User: How can an antibody grip a loop-rich surface where acidic side chains and lysines mingle with a few hydrophobic ones? My target is a Peptoniphilus homoserine dehydrogenase sequence, possibly a single domain: MRIGIIGYGNVGKAFVKLLKIKNKYLETLGINPILTYVLDSKGGIYNSNGIDFDNVIISESLKSNELYDKKINFDFLMSNKDIDVLME

My starting antibody Fv is: VH: QVQLKESGPGLVQPSQTLSLTCTVSGFSLTDHSVNWVRQATGRGLEWMGGVYLRSLTLYNSALKSRLTITRDTSKSQVFLKMHSLQSEDTATYYCARYGKFPGTDHYALDAWGQGTTVTVSS VL: DIQMTQSPASLSASLGETVTIECRASEDDDEPLAWYQQKPGKSPQLLIYNAKTLYTGVPSRFSGSGSGTQYSLKINSLQSEDVASYFCQHKSYEGMTFGGGTKLELK

Predicted starting complex, target first:
């Protein structure tokens, strides 16, 4: 299951933390959560092989992450569409 | 003091696998990513790839099929392995830190090793 | 991947002259550009990041400008220690790309 997140405020951060905590449980259900996008209003992070949850969690803000790219915005996500589920 | 130092064999034979080590000090590999860049004699710089936080890797698409970059954070080491060496792989190989500037959200290759020269003999 | 076209490939200038090195990206992806200096026999060193911000310890005679697809490195009042090769560098979500380099020599 390929997941995109729009918005990395308190709710977005909490959701990524929850995915990490429940990852083992989801795997027992046959669900392999792969985080492919995390976006804010200006840009985001994208990796087709998945973004490590801890890589995103440790960032103070999304734009301070070393993999942040302004090209990775909502228009890019809609054009590339490497997701099954989009969370806001 | 931020320092990076490349080590490995100076001479390898064609079709063999290159193995290089970048040993770092003055920073933690849990905090900063390291990239490999090579330069053939009298030529430009070619980014090869990098290992980012939590072992996420990016590779130059031209090299991806034969290149593996890994790290051991407890040893402060980053490794490069490249298969199927040819004469055009003769170069100086650098490792460099992709560092964040305090008070900003900007990054650059702000610390470089001295480089190690690898010759692929024919 | 984004291609970086750097010009000129080589440049000769006299002490005290002002020189400009150009770098063009194949597309505009709103990512800033960095410049590196490589003195003969040495490793590259960072000069400028975010297109125009001088790295710590870089002399003020260096300046960067540009945005979008067109970027320039300018050296005012050329000094003998400025003899080097200069490289622009772009980063995207796919990785890094260097320009072909400019070799600067004294006349």
């Amino acid at each position: 299951m390929r997941i995109g997140i729009i918005g990395y405020g308190n709710v977005g951060k909490a959701f990524v933390k929850l995915l990490k905590i429940k990852n083992k449980y989801l795997e027992t259900l046959g669900i392999n959560p792969i985080l492919t996008y995390v976006l804010d209003s200006k840009g985001g992070i994208y990796n087709s092989n998945g973004i490590d949850f801890d890589n995103v969690i440790i960032s103070e803000s999304l734009k301070s992450n070393e993999l942040y790219d302004k090209k990775i915005n909502f228009d890019f996500l809609m054009s590339n569409k490497d997701i099954d589920v989009l969370m806001e | 003091q931020v320092q990076l130092k490349e080590s490995g064999p100076g001479l390898v034979q064609p079709s063999q696998t290159l193995s290089l080590t970048c040993t770092v000090s003055g920073f933690s590999l849990t905090d900063h990513s390291v990239n490999w860049v090579r330069q053939a004699t009298g030529r430009g710089l070619e980014w090869m790839g990098g290992v980012y936080l939590r072992s996420l890797t990016l590779y130059n698409s031209a090299l991806k099929s034969r290149l593996t970059i890994t790290r051991d954070t407890s040893k402060s080491q980053v490794f490069l392995k490249m298969h199927s060496l040819q004469s055009e792989d003769t170069a100086t190989y650098y490792c460099a830190r992709y560092g964040k500037f305090p008070g900003t959200d900007h990054y650059a290759l702000d610390a470089w090793g001295q480089g190690t020269t690898v010759t692929v003999s024919s | 991947d984004i291609q970086m076209t750097q010009s000129p490939a080589s440049l000769s200038a006299s002490l005290g002259e002002t020189v400009t090195i150009e770098c063009r990206a194949s597309e505009d992806d709103d990512e800033p550009l960095a410049w590196y200096q490589q003195k003969p026999g040495k490793s590259p060193q960072l000069l400028i990041y975010n297109a125009k911000t001088l790295y710590t310890g870089v002399p003020s005679r260096f300046s960067g400008s540009g945005s979008g697809t067109q970027y320039s490195l300018k050296i005012n009042s050329l000094q003998s220690e400025d003899v080097a090769s200069y490289f622009c560098q772009h980063k995207s979500y796919e990785g890094m790309t260097f320009g072909g380099g400019t070799k600067l020599e004294l006349k």

Advisor: Charged and polar groups give up water on binding, so they need well-placed partners in return. Every structure and outcome here is a computed prediction rather than a measurement. Numbering is sequential along each chain. The starting design, which has no reliable modelled pose, is the current lead.

User: Characterise the effect on binding of heavy-chain Tyr52Trp + heavy-chain Leu56Phe + light-chain Asp29Tyr.

Advisor: Predicted binding suffers. These swaps add aromatic bulk to CDR-H2 and CDR-L1, but no dependable pose emerges to explain the loss.

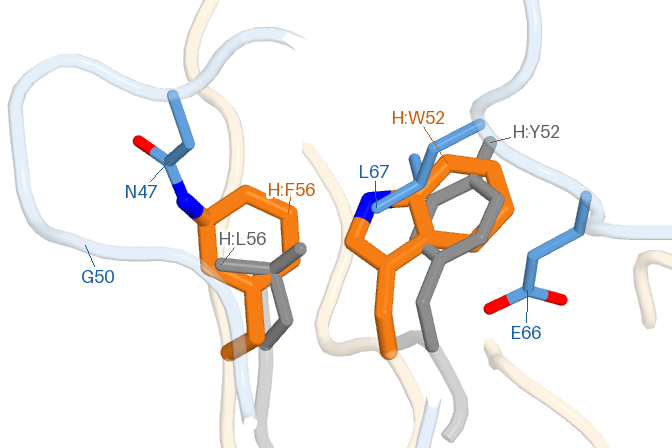
Heavy-chain Tyr52Trp + Leu56Phe near target Glu66 and Leu67, with old side chains gray, new ones orange and target residues blue. These views use one predicted model apiece and draw its polar contacts as dashes; the text follows the consensus of the predictions, so the two can differ.

User: Is light-chain Tyr93Asn likely to strengthen binding?

Advisor: No, it is predicted to weaken it. A small amide replaces an aromatic ring in CDR-L3, and the antibody's placement stays uncertain.

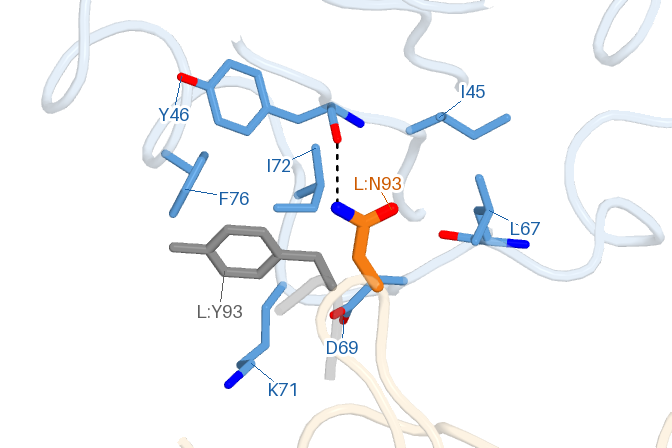
Light-chain Tyr93Asn near target Tyr46, Asp69 and Ile72.

User: Does heavy-chain Arg54Lys + light-chain Asp29Met + light-chain Tyr93Leu compromise binding?

Advisor: Yes, in the prediction. The mutant keeps a positive charge in CDR-H2 and makes the light-chain loops more hydrophobic, without yielding trustworthy contacts.

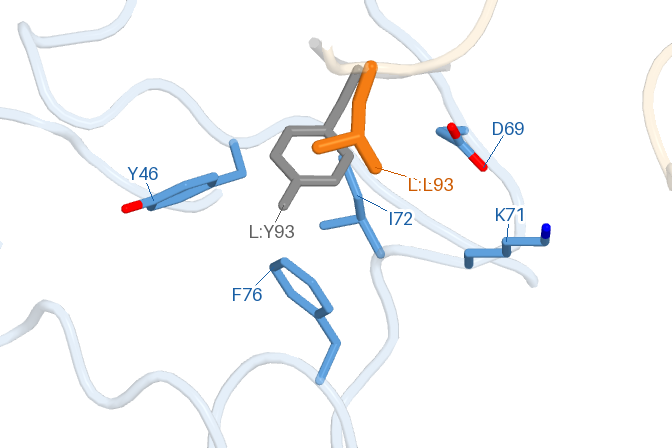
Light-chain Tyr93Leu near target Tyr46, Lys71 and Ile72.

User: Following heavy-chain Ser33Asp + heavy-chain Arg54Leu + heavy-chain Tyr98Phe + light-chain Ser92Leu, how does the mutant compare?

Advisor: It is predicted to bind worse than the current lead. Three hydroxyls and a positive charge disappear, but with the pose unresolved, I cannot single out a cause.

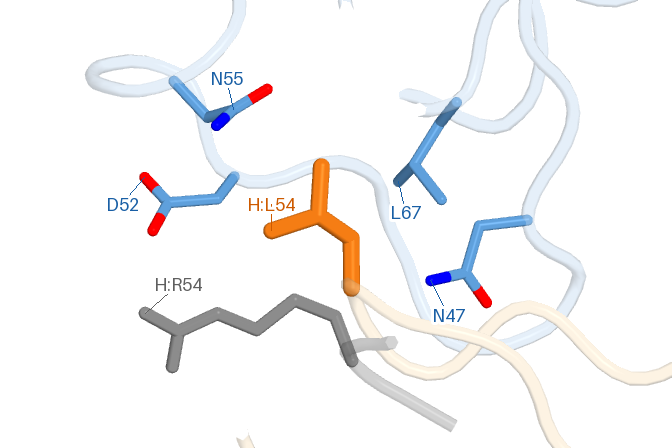
Heavy-chain Arg54Leu near target Asp52 and Asn55, with the old binder overlaid on the new pose.

User: Any binding penalty from heavy-chain Gly103Asn?

Advisor: None is predicted, and no bonus either. CDR-H3 seems to tolerate losing a flexible glycine, though the pose remains unsettled. The starting design stays the current lead.

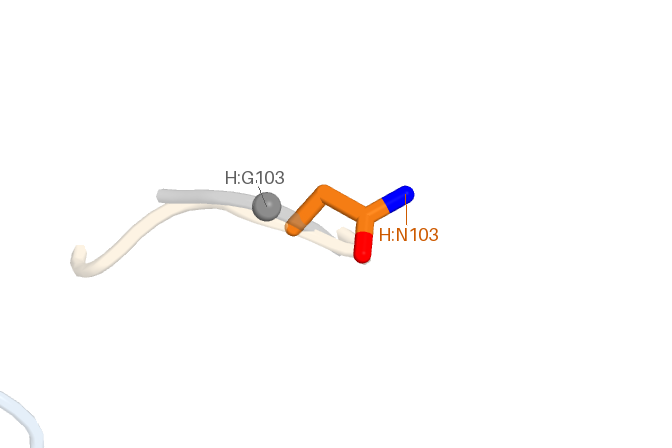
Heavy-chain Gly103Asn, with no target residue close enough to draw.

User: Characterise the effect of heavy-chain Tyr98Asn + light-chain Asp30Phe + light-chain Tyr93Asn.

Advisor: Unfavourable, as modelled. Both CDR3 loops lose a ring while CDR-L1 gains one, and no reliable contacts show which matters.

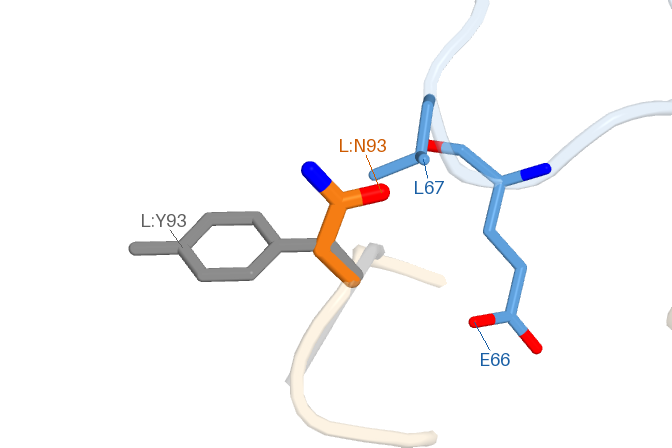
Light-chain Tyr93Asn near target Glu66 and Leu67, with the old binder overlaid on the new pose.

User: Is heavy-chain Arg54Ile + heavy-chain Asp105Gly + light-chain Asp30Ser + light-chain Tyr93Asp likely to help?

Advisor: No, weaker binding is expected. Charges change in four loops at once, still without a convincing docking position.

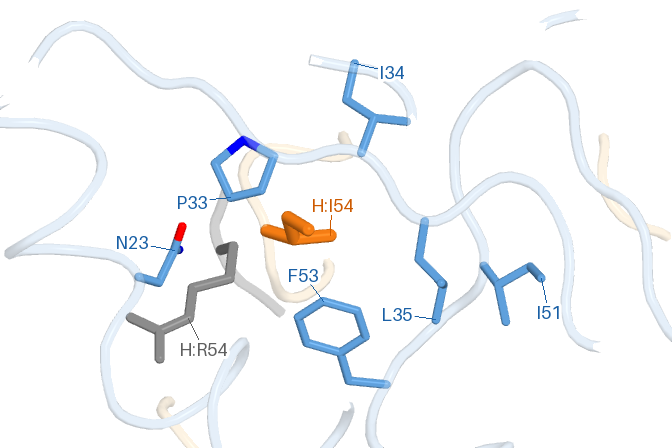
Heavy-chain Arg54Ile near target Ile34, Leu35 and Phe53, with the old binder overlaid on the new pose.

User: Does heavy-chain Lys100Asn compromise binding relative to the current lead?

Advisor: Yes, it is predicted to. Removing positive charge from CDR-H3 might reduce attraction to the target's acidic residues, but no dependable contact supports that inference.

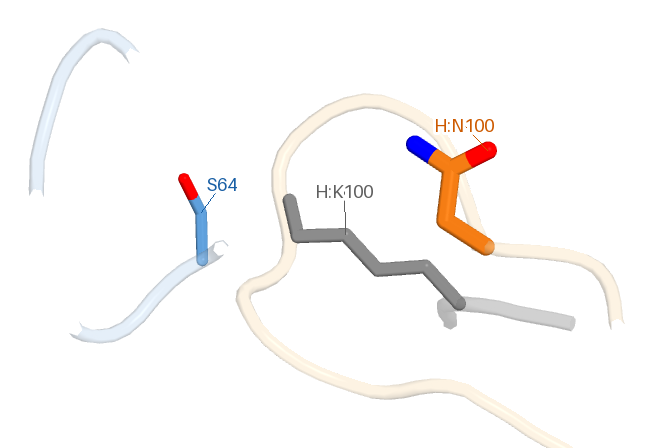
Heavy-chain Lys100Asn near target Ser64.

User: Following heavy-chain Leu53Tyr + heavy-chain Leu56Phe + light-chain Asp30Asn + light-chain Tyr93Met, how does binding compare?

Advisor: Computed binding is worse, and the pose is undetermined. Both mutants that enlarge CDR-H2 with aromatics fall short, although each carries other swaps.

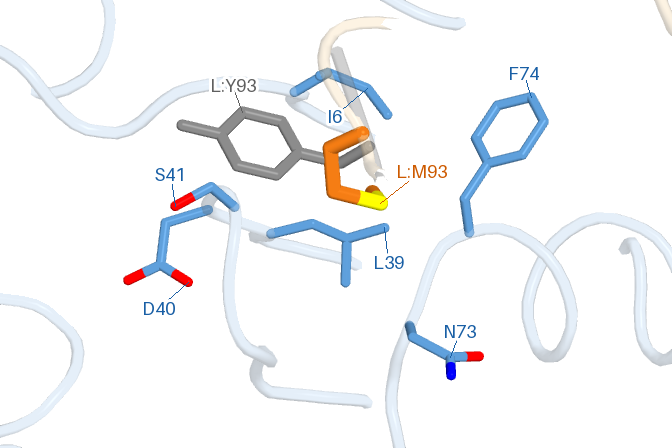
Light-chain Tyr93Met near target Leu39, Asp40 and Phe74, with the old binder overlaid on the new pose.

User: Any penalty from heavy-chain Asp105Tyr?

Advisor: Yes, a predicted penalty. A bulky ring replaces a short acid in CDR-H3, but the model is too uncertain to separate size from charge.

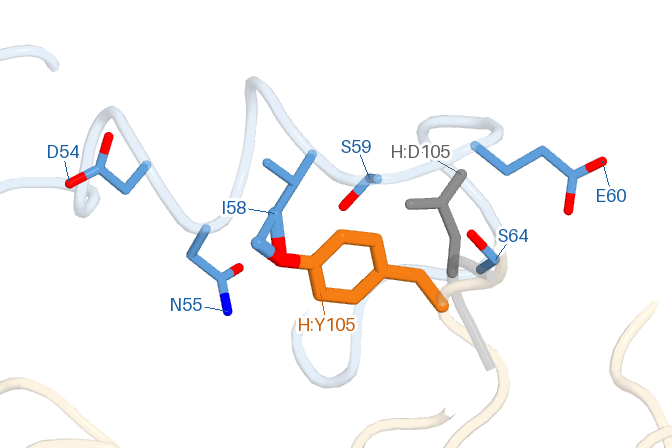
Heavy-chain Asp105Tyr near target Ile58, Glu60 and Ser64, with the old binder overlaid on the new pose.

User: Characterise the effect of light-chain Asp30Gly + light-chain Ser92Thr + light-chain Tyr93Asn.

Advisor: Modelled binding declines. CDR-L1 loses an acid and CDR-L3 trades its ring for an amide beside a newly branched residue, with no credible pose to interpret. The starting design remains the current lead.

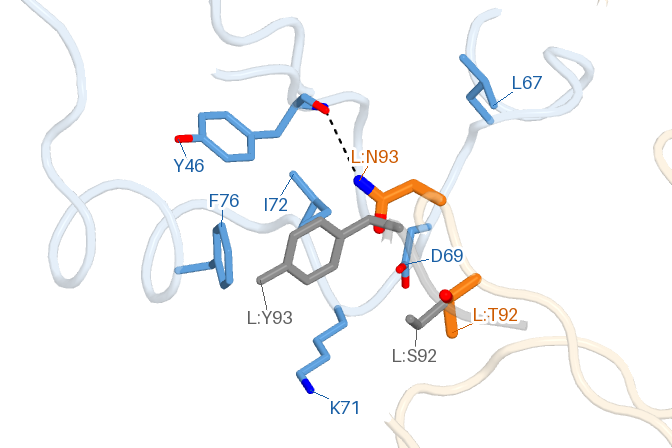
Light-chain Ser92Thr + Tyr93Asn near target Tyr46, Leu67 and Asp69.

User: Is heavy-chain Arg54Lys + heavy-chain Gly103Asn + light-chain Tyr93Asn + light-chain Met96His likely to strengthen binding?

Advisor: Yes, the prediction improves, and a defined pose appears. In CDR-H2, heavy-chain Lys54 rests against target Asp54, Asn55 and Ile58, where a long, positively tipped side chain plausibly suits mixed acidic and hydrophobic surroundings.

In CDR-L3, light-chain Asn93 hydrogen-bonds to the backbone of target Tyr46 and nestles against Tyr46, Asp69 and Ile72. Its own backbone also bonds to target Asp69. Heavy-chain Asn103 and light-chain His96 make no lasting target contact.

The gain belongs to the combination: light-chain Tyr93Asn alone is unfavourable, heavy-chain Gly103Asn alone is neutral, and the other two are never isolated. All four carry forward in the new current lead.

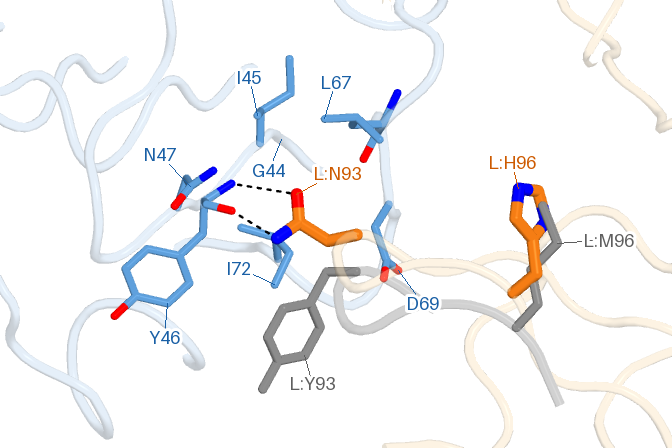
Light-chain Tyr93Asn + Met96His near target Tyr46, Asp69 and Ile72.

User: Does light-chain Pro32Arg compromise binding?

Advisor: No, it is a predicted improvement. The CDR-L1 proline has no persistent target contact, whereas arginine, a long hydrogen-bond donor, reaches the backbone of target Tyr68. Light-chain Asp29 and Glu31 also cease to crowd target Asp69, probably easing repulsion between acids.

These gains seem to outweigh two costs: light-chain Glu94 now lies near target Asp69, and heavy-chain Tyr52 loses its packing against target Leu67. This mutant becomes the current lead.

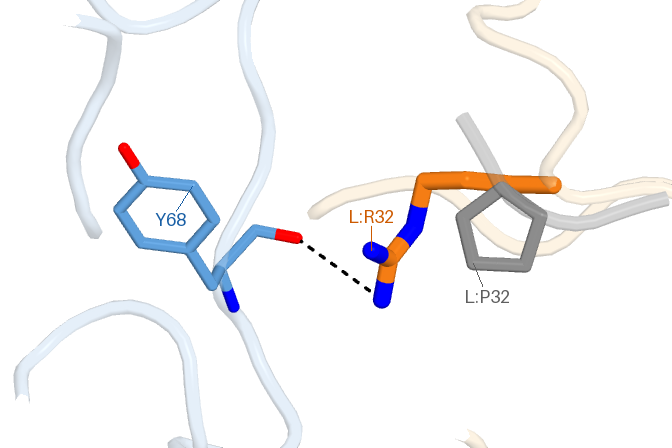
Light-chain Pro32Arg beside target Tyr68.

User: Following heavy-chain His32Asn + heavy-chain Ser55Asn + light-chain Glu94Arg, how does the mutant compare?

Advisor: It is predicted to bind better than the current lead and replaces it. In CDR-H2, heavy-chain Ser55 only grazes target Asp52, while the longer asparagine hydrogen-bonds to it. Light-chain Glu94Arg removes the CDR-L3 acid beside target Asp69. The arginine finds no stable partner, so any benefit may be relief from repulsion. Heavy-chain position 32, in CDR-H1, has no steady contact either way.

Elsewhere, the backbone of light-chain Asp28 gains a hydrogen bond to target Lys71, and light-chain Asn93 gains one to the backbone of target Leu67. No single swap can take the credit.

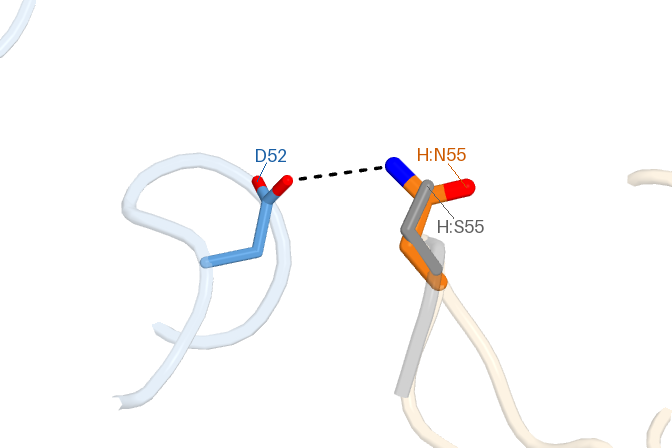
Heavy-chain Ser55Asn beside target Asp52.

User: Any penalty from heavy-chain Tyr52Ile + heavy-chain Leu56Ala + heavy-chain Asp105Ser + light-chain Asp28Thr?

Advisor: Yes, a large predicted one, so the current lead stands. Heavy-chain Ile52 keeps the tyrosine's contact with target Glu66 and adds Leu67, but heavy-chain Ala56 loses the leucine's hold on Leu67. Heavy-chain Ser105 keeps the aspartate's contact with target Lys63 but loses Ser64. Light-chain Thr28 merely brushes target Lys71, without the earlier backbone hydrogen bond.

Heavy-chain Leu53, though unchanged, loses its backbone hydrogen bonds to target Asn55 and Glu66 and its packing on Ile58. Heavy-chain Asn55, heavy-chain Tyr98 and light-chain Arg32 gain contacts, apparently too little to compensate. Smaller side chains may let CDR-H2 slip, but the swaps cannot be judged separately.

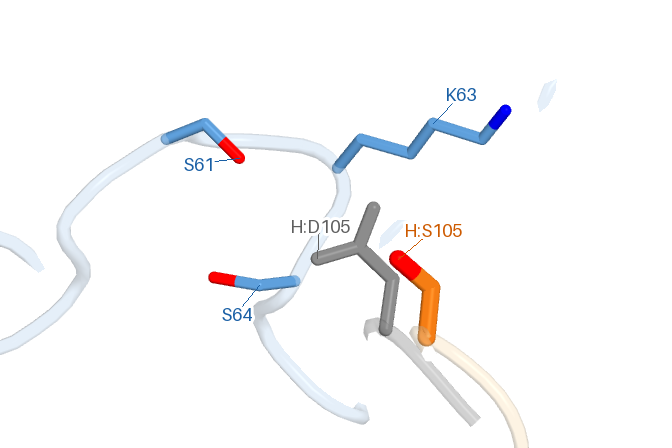
Heavy-chain Asp105Ser near target Ser61, Lys63 and Ser64.

User: Which design is best overall?

Advisor: The one with heavy-chain His32Asn + Arg54Lys + Ser55Asn + Gly103Asn and light-chain Pro32Arg + Tyr93Asn + Glu94Arg + Met96His. It is predicted to bind far better than the start, with moderate confidence in its interface.

Its sequence is: VH: QVQLKESGPGLVQPSQTLSLTCTVSGFSLTDNSVNWVRQATGRGLEWMGGVYLKNLTLYNSALKSRLTITRDTSKSQVFLKMHSLQSEDTATYYCARYGKFPNTDHYALDAWGQGTTVTVSS VL: DIQMTQSPASLSASLGETVTIECRASEDDDERLAWYQQKPGKSPQLLIYNAKTLYTGVPSRFSGSGSGTQYSLKINSLQSEDVASYFCQHKSNRGHTFGGGTKLELK

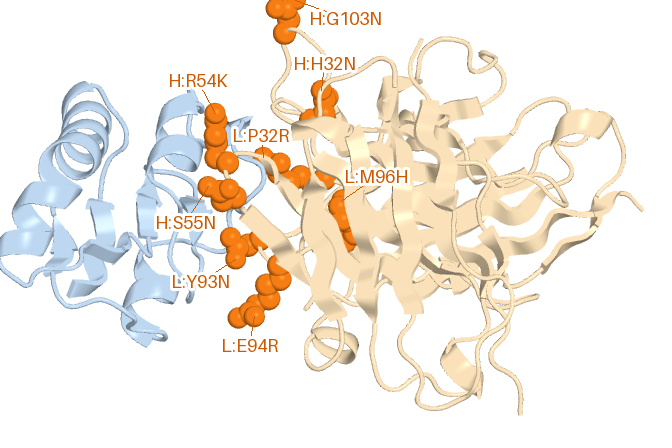
The final complex, with the target pale blue, the binder pale orange and side chains that differ from the start as orange spheres.

User: What does this target want from a binder?

Advisor: The predictions favour hydrogen-bond donors around target Glu66 and the nearby exposed backbone. Heavy-chain Ser33 bonds to Glu66, while heavy-chain Tyr107 and light-chain Lys91, Asn93 and Arg32 bond to target backbone. That arginine's partner is target Lys63 in the final model, so its exact placement is uncertain.

They also favour hydrophobic packing from CDR-H2: heavy-chain Leu53 against target Ile58, and heavy-chain Leu56 and Leu58 against target Leu67. Beside these, heavy-chain Lys54 and Asn55 suit the patch around target Asp52 and Asp54.

Acids appear best placed by target lysines, with light-chain Glu27 forming a salt bridge to Lys71, light-chain Asp30 against Lys70 and heavy-chain Asp105 against Lys63. With the caution that most swaps come in groups, the predictions argue against acids near target Asp69, extra aromatic bulk in CDR-H2, and shrinking several contact side chains together.